Minibinder design against a Pseudonocardia L,D-transpeptidase family protein

The target is an L,D-transpeptidase family protein from Pseudonocardia.

Target sequence: MVGPPRAFPLAVLAVAVLGTGNAHAQPAPPTPALIAGTPCATGYKACVSLGDQRAWLTDGAKVVSGPIDVISGGPGQETPSGNFAVEWKNKDHKSGEHKTPEGLPSPMPFAVFFAAGGIAFHEGTMDRPSAGCVRLPRAEAEKYFNILQVGDKVQVIGG

Starting binder: GSKVRLNLNPDSDIPFLLDAEEWDAERDENGIFVLRVRTTDGEEHEMEFTERHFRLVAEASGDPDLIAAADRLA

Here is the predicted structure of the unmutated complex.
């Protein structure tokens, strides 16, 4: 029986694969350079390691503070990993979701929000997992609040 | 501006509500949006936002004066 029209339609399809030339010509993306002493790429002003439960502040190229111990989200409420930016800051933030033992909104002092779902750096207890935020001791939370600016990049490395 | 209920976490299932009695918004020399609020219970807040997040807050509020501020300061 007739072979398929090996006709110019198939040859045209072969020519339509010209997009493959662009794929072959493109160099592999460069491996991100890491900030020495951290697991984070250059350009990230805050770096969190969920696996190590540590964080650093950087100037985008070098560590300027840390590592410090942090407490992140627990099972089922894990802190998201990825690449983020500071979206907003509220020095005296209070959570409507989490309550004190007295039933009042839980304080989130020095809150620096960087991920959807209300995920922030803030001061808080260091003795149990959070609901997703990255808790810091007070001195460090105040430092993070004062140093990180809206728009600064935040990288969270998974465990 | 005047009386508005703000949700400062409009892209979250966990809202943060603030009942503003008065508010004032500006954009500083670095392009950061600054919102100052006096709440109905008398607390004063100063918050900093990206343009993107300020607009999300403004649009979620439904307040035409706050939306106009977002447009004016953009």

All structures and binding effects here are computed rather than measured, and may be mistaken.

With Leu8Phe + Asp11Leu + Arg52Ser, predicted binding is reduced relative to the starting design, the initial reference. In that design Leu8 rests on the target's Trp88, Asp11 grazes its Ala116 and Gly117, and Arg52 forms a salt bridge with its Glu87. The mutant cannot be placed reliably, so its own contacts are unknown.

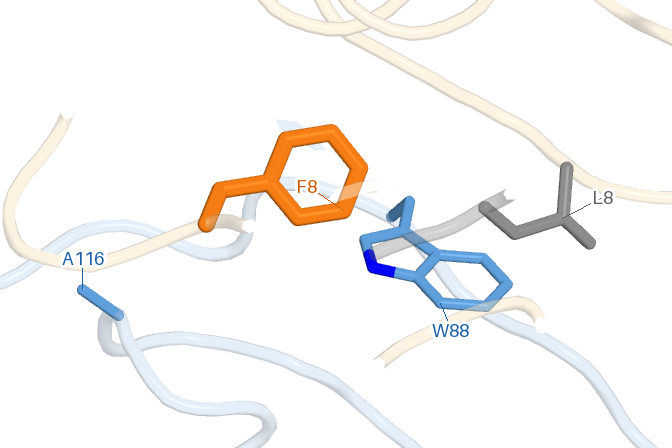
Leu8Phe is overlaid on the earlier pose near Trp88 and Ala116, with the old side chain gray, the new one orange and target residues blue. In every panel, a dashed line is a polar contact in that particular model; the discussion ignores those that don't recur across predictions.

Ala20Val + His45Gln is expected to help greatly. His45 only brushed the target's Asn90, whereas Gln45 hydrogen-bonds to it, a natural pairing of two amides. The binder shifts, and its Phe16 gains packing against the target's Phe113. Position 20 makes no lasting contact either way, though an indirect contribution remains possible. This mutant becomes the reference.

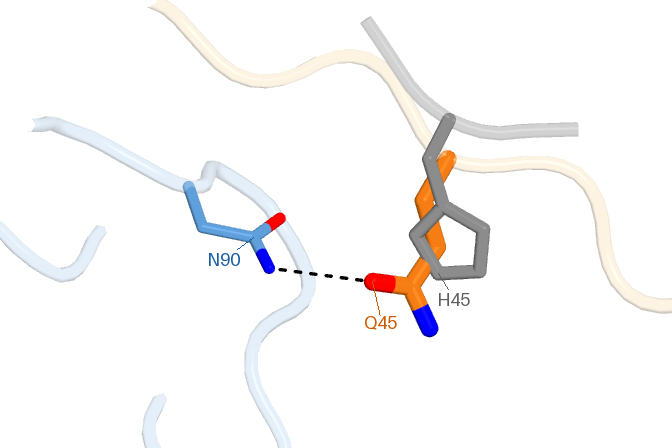
His45Gln is shown with the target's Asn90.

Computed binding goes down sharply with Leu8Asp + Glu46Asp. Glu46, on the binder's fourth strand, had only skimmed the target's Lys89 and Asn90, while the loop residue Leu8 lay against its Trp88. A carboxylate probably suits that ring poorly, but no dependable pose emerges to confirm this.

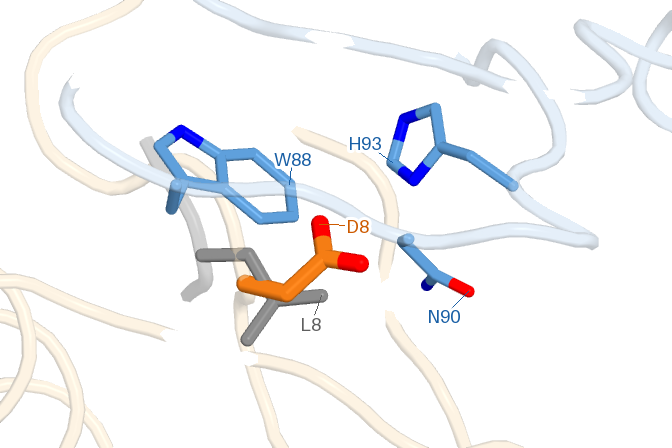
Leu8Asp is shown near target residues Trp88, Asn90 and His93.

Ile14Leu + Phe16Met + Phe49Tyr is expected to hurt badly. From the second strand, Phe16 reached the target's Trp88, His93, Phe113 and Gly118; Met16 keeps only Phe113. Leu14 loses the contact Ile14 had with the target's Glu97, and the binder's Thr50 drops a hydrogen bond to Glu87. Tyr49 still meets the target's Trp88, so the losses elsewhere are likelier causes.

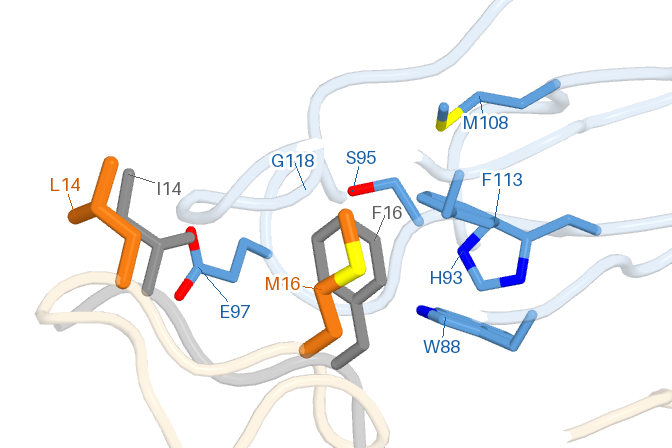
Phe16Met and Ile14Leu are shown with target residues including Trp88, His93, Glu97 and Phe113.

For Phe16Leu + Glu46Tyr, predicted binding is reduced. Leu16 retains the target's Trp88 and Phe113 but gives up His93 and Gly118, perhaps through shorter reach. Tyr46, like the glutamate, stays at the fringe of the interface.

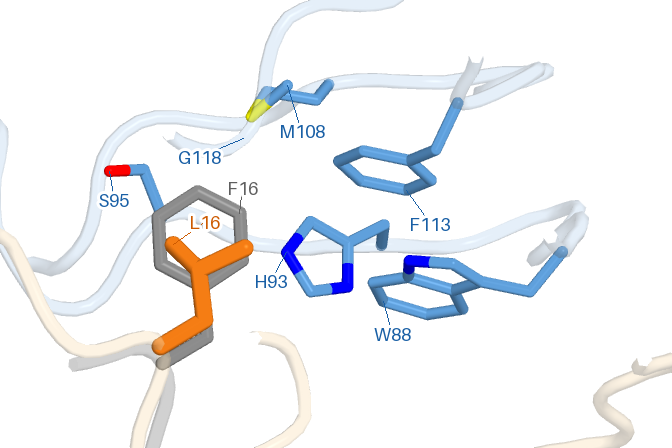
Phe16Leu is shown among the target's Trp88, His93, Phe113 and Gly118.

Phe16Leu + Gln45His brings a large fall in computed binding. Leu16 behaves as before, while His45 leans on the target's Asp92 in place of the hydrogen bond to Asn90. The steeper drop than in the previous mutant suggests that this bond matters, although position 46 also differs between them.

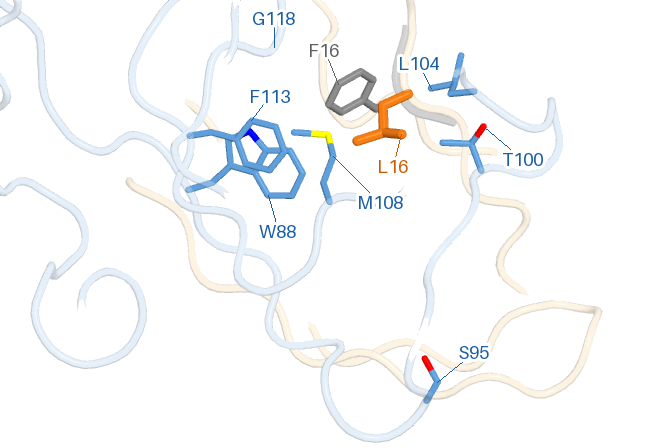
Phe16Leu is shown beside the target's Trp88, Met108 and Phe113.

Predicted binding is much reduced by Leu8Tyr + Ile32Met. Leu8 sat against the target's Trp88, and Ile32, on the third strand, against its Val150. A bulkier ring and a longer chain may fit these spots badly, but the mutant's placement is too uncertain to tell.

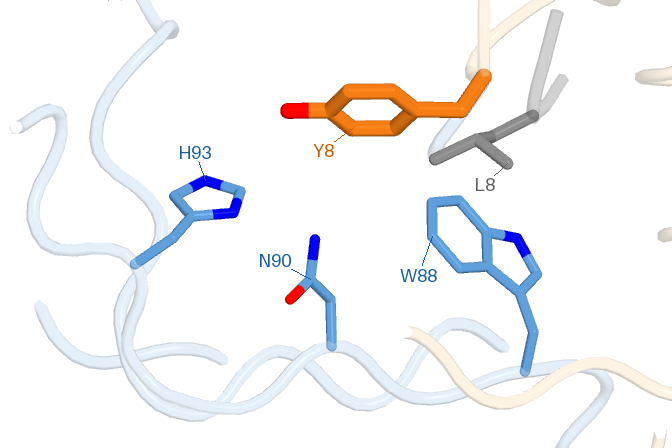
Leu8Tyr is shown near the target's Trp88, Asn90 and His93.

Ser12Glu + Gln45Arg + Thr50Val is expected to hurt severely. The old residues touched the target's Gly117, Asn90 and Glu87, respectively, with Thr50 also reaching Val150. Valine has threonine's shape but no hydroxyl to offer Glu87. That is one plausible cause, though no trustworthy pose is available.

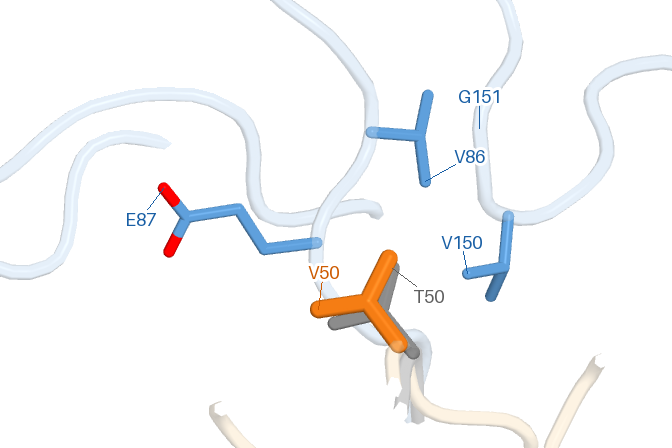
Thr50Val is shown with the target's Glu87 and Val150.

With Asp11Met + Thr50Arg + Arg52Ile, computed binding goes down steeply. Arg50 keeps the backbone pairing with the target's Glu87 and swaps threonine's other hydrogen bond for a salt bridge, while Ile52 forfeits the bridge from the first helix. Met11 makes no stable contact. The binder's Met47 gains packing on the target's Trp88, but His53 loses its hydrogen bond there and Ser12 leaves Gly117. Moving the positive charge apparently cannot offset these losses.

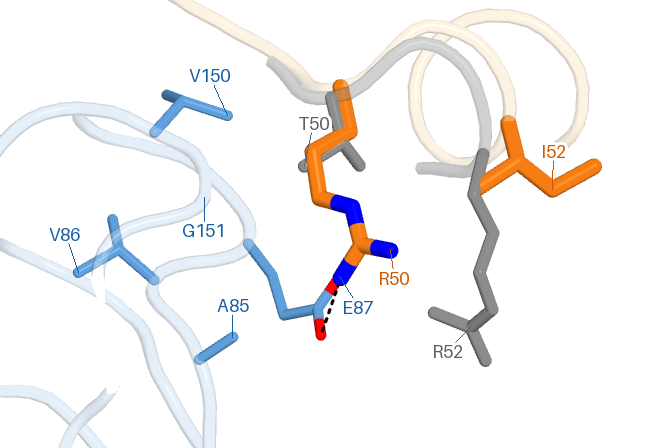
Thr50Arg and Arg52Ile are shown around the target's Glu87 and Val150.

Phe16Tyr + Glu43Asp + Gln45Met is expected to hurt. The binder shifts, and Tyr16 holds only the target's Phe113. The shorter Asp43 loses the salt bridge to the target's Lys94, and Met45, lacking an amide, trades the bond with Asn90 for packing on Asp92. Any of these could contribute.

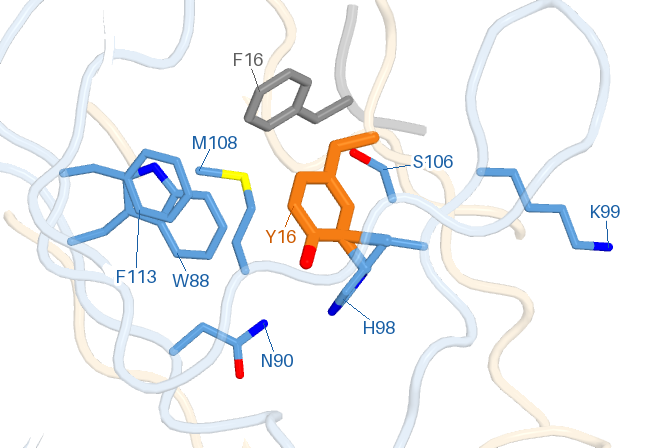
Phe16Tyr is shown with target residues including Trp88, Met108 and Phe113.

Predicted binding drops heavily with Phe16Arg + Glu46Phe. Arg16 abandons the phenylalanine's packing and merely grazes the target's Met108, while Phe46 only skims its Asn90. Giving up those contacts with little in return probably explains the result.

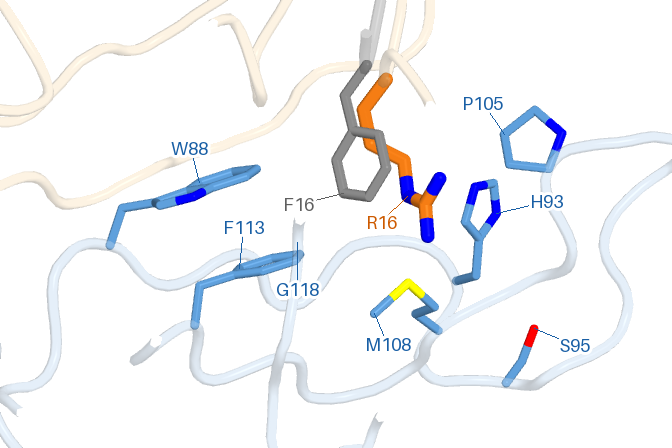
Phe16Arg is shown near the target's Trp88, His93, Met108 and Phe113.

Asp11Glu + Phe49Trp + Arg52Asn sends computed binding far down. Asp11 was peripheral, but Phe49 lay against the target's Trp88 and Arg52 paired with its Glu87. Tryptophan may crowd the site, and neutral asparagine cannot form a salt bridge. With the pose unresolved, both explanations are tentative.

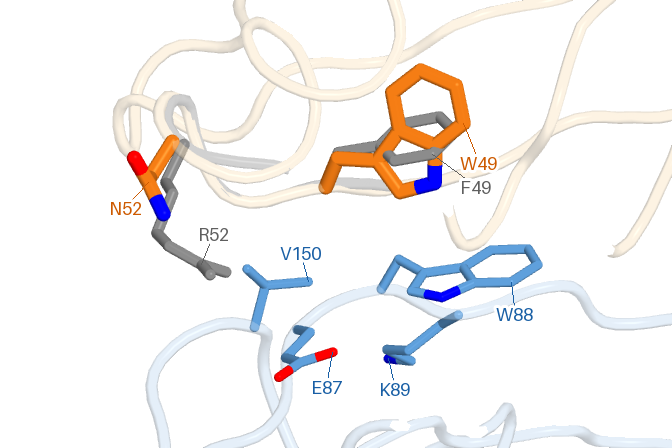
Phe49Trp and Arg52Asn are shown beside the target's Glu87, Trp88 and Lys89.

For Asn9Asp + Ile32Phe, predicted binding is greatly reduced. Asp9 hydrogen-bonds to the backbone of the target's Gly117 and Gly118, which Asn9 hardly reached. Phe32 keeps the contact with the target's Val150 and adds Gln149. These added contacts do not explain the decline.

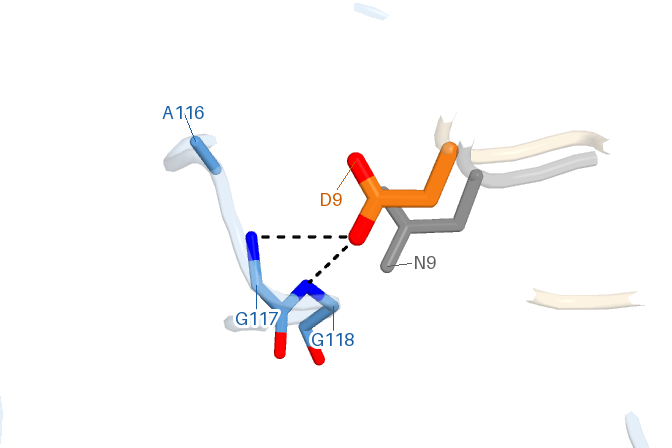
Asn9Asp is shown with the target's Ala116, Gly117 and Gly118.

Asn9Gln + Phe49Tyr + Thr50Asp is expected to hurt considerably. Asp50 keeps the target's Val150 but loses every link to Glu87, plausibly through charge repulsion. The binder shifts, and its Phe16 comes off the target's Trp88 and Phe113. Tyr49 stays on Trp88, now joined by the binder's Met47, and Gln9 makes only glancing contacts.

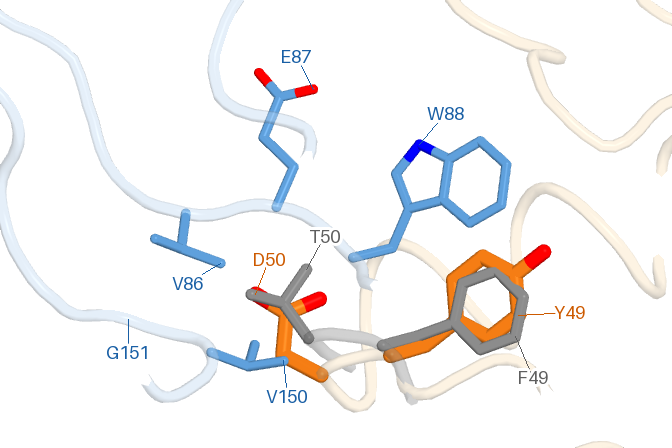
Thr50Asp and Phe49Tyr are shown with the target's Glu87, Trp88 and Val150.

With Phe16Asp + Ile32Asn + Thr50Ser, predicted binding is greatly improved. Asp16 exchanges aromatic packing for hydrogen bonds to the target's His93 and the backbone of Gly96, and rests on Ser95. These polar partners may outweigh the nearby like charge of the target's Glu97. Ser50 leaves the target's Val150 but keeps the hydrogen bonds to Glu87 and adds another to its backbone, while Asn32 still touches Val150. The binder's Ser12 also gains a bond to Glu97, and its Met47 packs against Trp88. No replacement can be credited alone, and all three pass into the new reference.

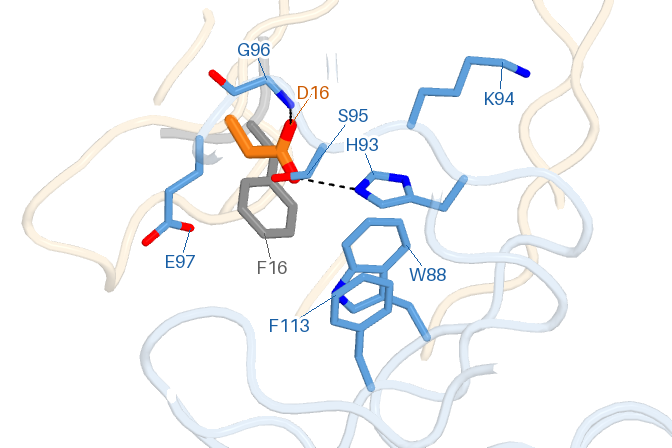
Phe16Asp is shown with target residues including His93, Ser95, Gly96 and Glu97.

Glu48Tyr + Glu51Gln leaves predicted binding essentially unchanged. Tyr48 loses the salt bridge to the target's Lys89 but preserves the backbone hydrogen bond, suggesting that the charge pair is dispensable. Position 51, in the first helix, has no persistent contact either way. The reference stands.

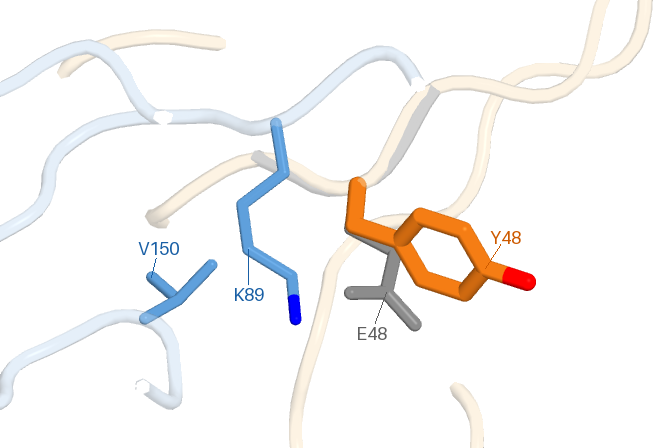
Glu48Tyr is shown with the target's Lys89 and Val150.

Computed binding goes down with Ser12Arg + Ser50Lys. Arg12 forms a salt bridge with the target's Glu97 and bonds to the backbone of Gly117. Lys50 bridges to the target's Glu87, keeping the backbone pairing but losing serine's other hydrogen bonds. Despite some added packing, the binder's Asp11, Glu43 and Gln45 lose their target partners Ala116, Lys94 and Asn90. The new charge pairs seem not to repay this.

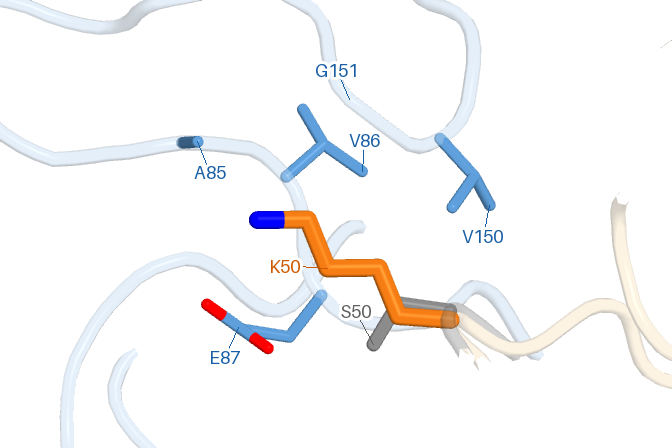
Ser50Lys is shown beside the target's Glu87 and Val150.

The best design overall carries Phe16Asp + Ala20Val + Ile32Asn + His45Gln + Thr50Ser. It has a confidently modelled interface and is predicted to bind far better than the start.

Final binder: GSKVRLNLNPDSDIPDLLDVEEWDAERDENGNFVLRVRTTDGEEQEMEFSERHFRLVAEASGDPDLIAAADRLA

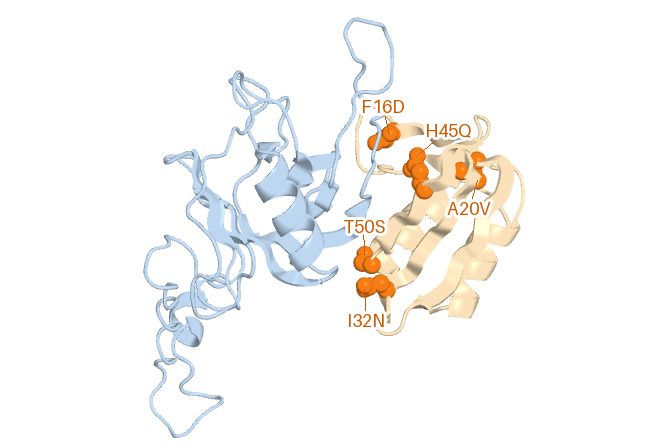
The final complex shows the target in pale blue and the binder in pale orange, with side chains that differ from the start as orange spheres.

The predictions favor a binder whose backbone pairs with the target's strand at Lys89 and Glu87, through binder positions 48 and 50. Around the target's Glu87 they prefer a small hydroxyl side chain at 50, supported by Arg52. Its Trp88 is covered by the binder's Leu8, Met47, Phe49 and His53, the last also supplying a hydrogen bond. Gln45 offers an amide to the target's Asn90, and Glu43 a long acidic side chain to Lys94. Binder Asp16 and Ser12 provide short polar groups for the target's loop from His93 to Glu97, and Asn32 meets its Val150. Binder positions 48 and 51 appear tolerant of change.

The predictions argue against valine or a charge at binder position 50, larger rings at 49, methionine or phenylalanine at 32, and replacing Leu8, Gln45 or Arg52. They also disfavor side chains at 16 that shed packing without gaining hydrogen bonds. Every mutant combines several replacements, so these preferences remain inferences.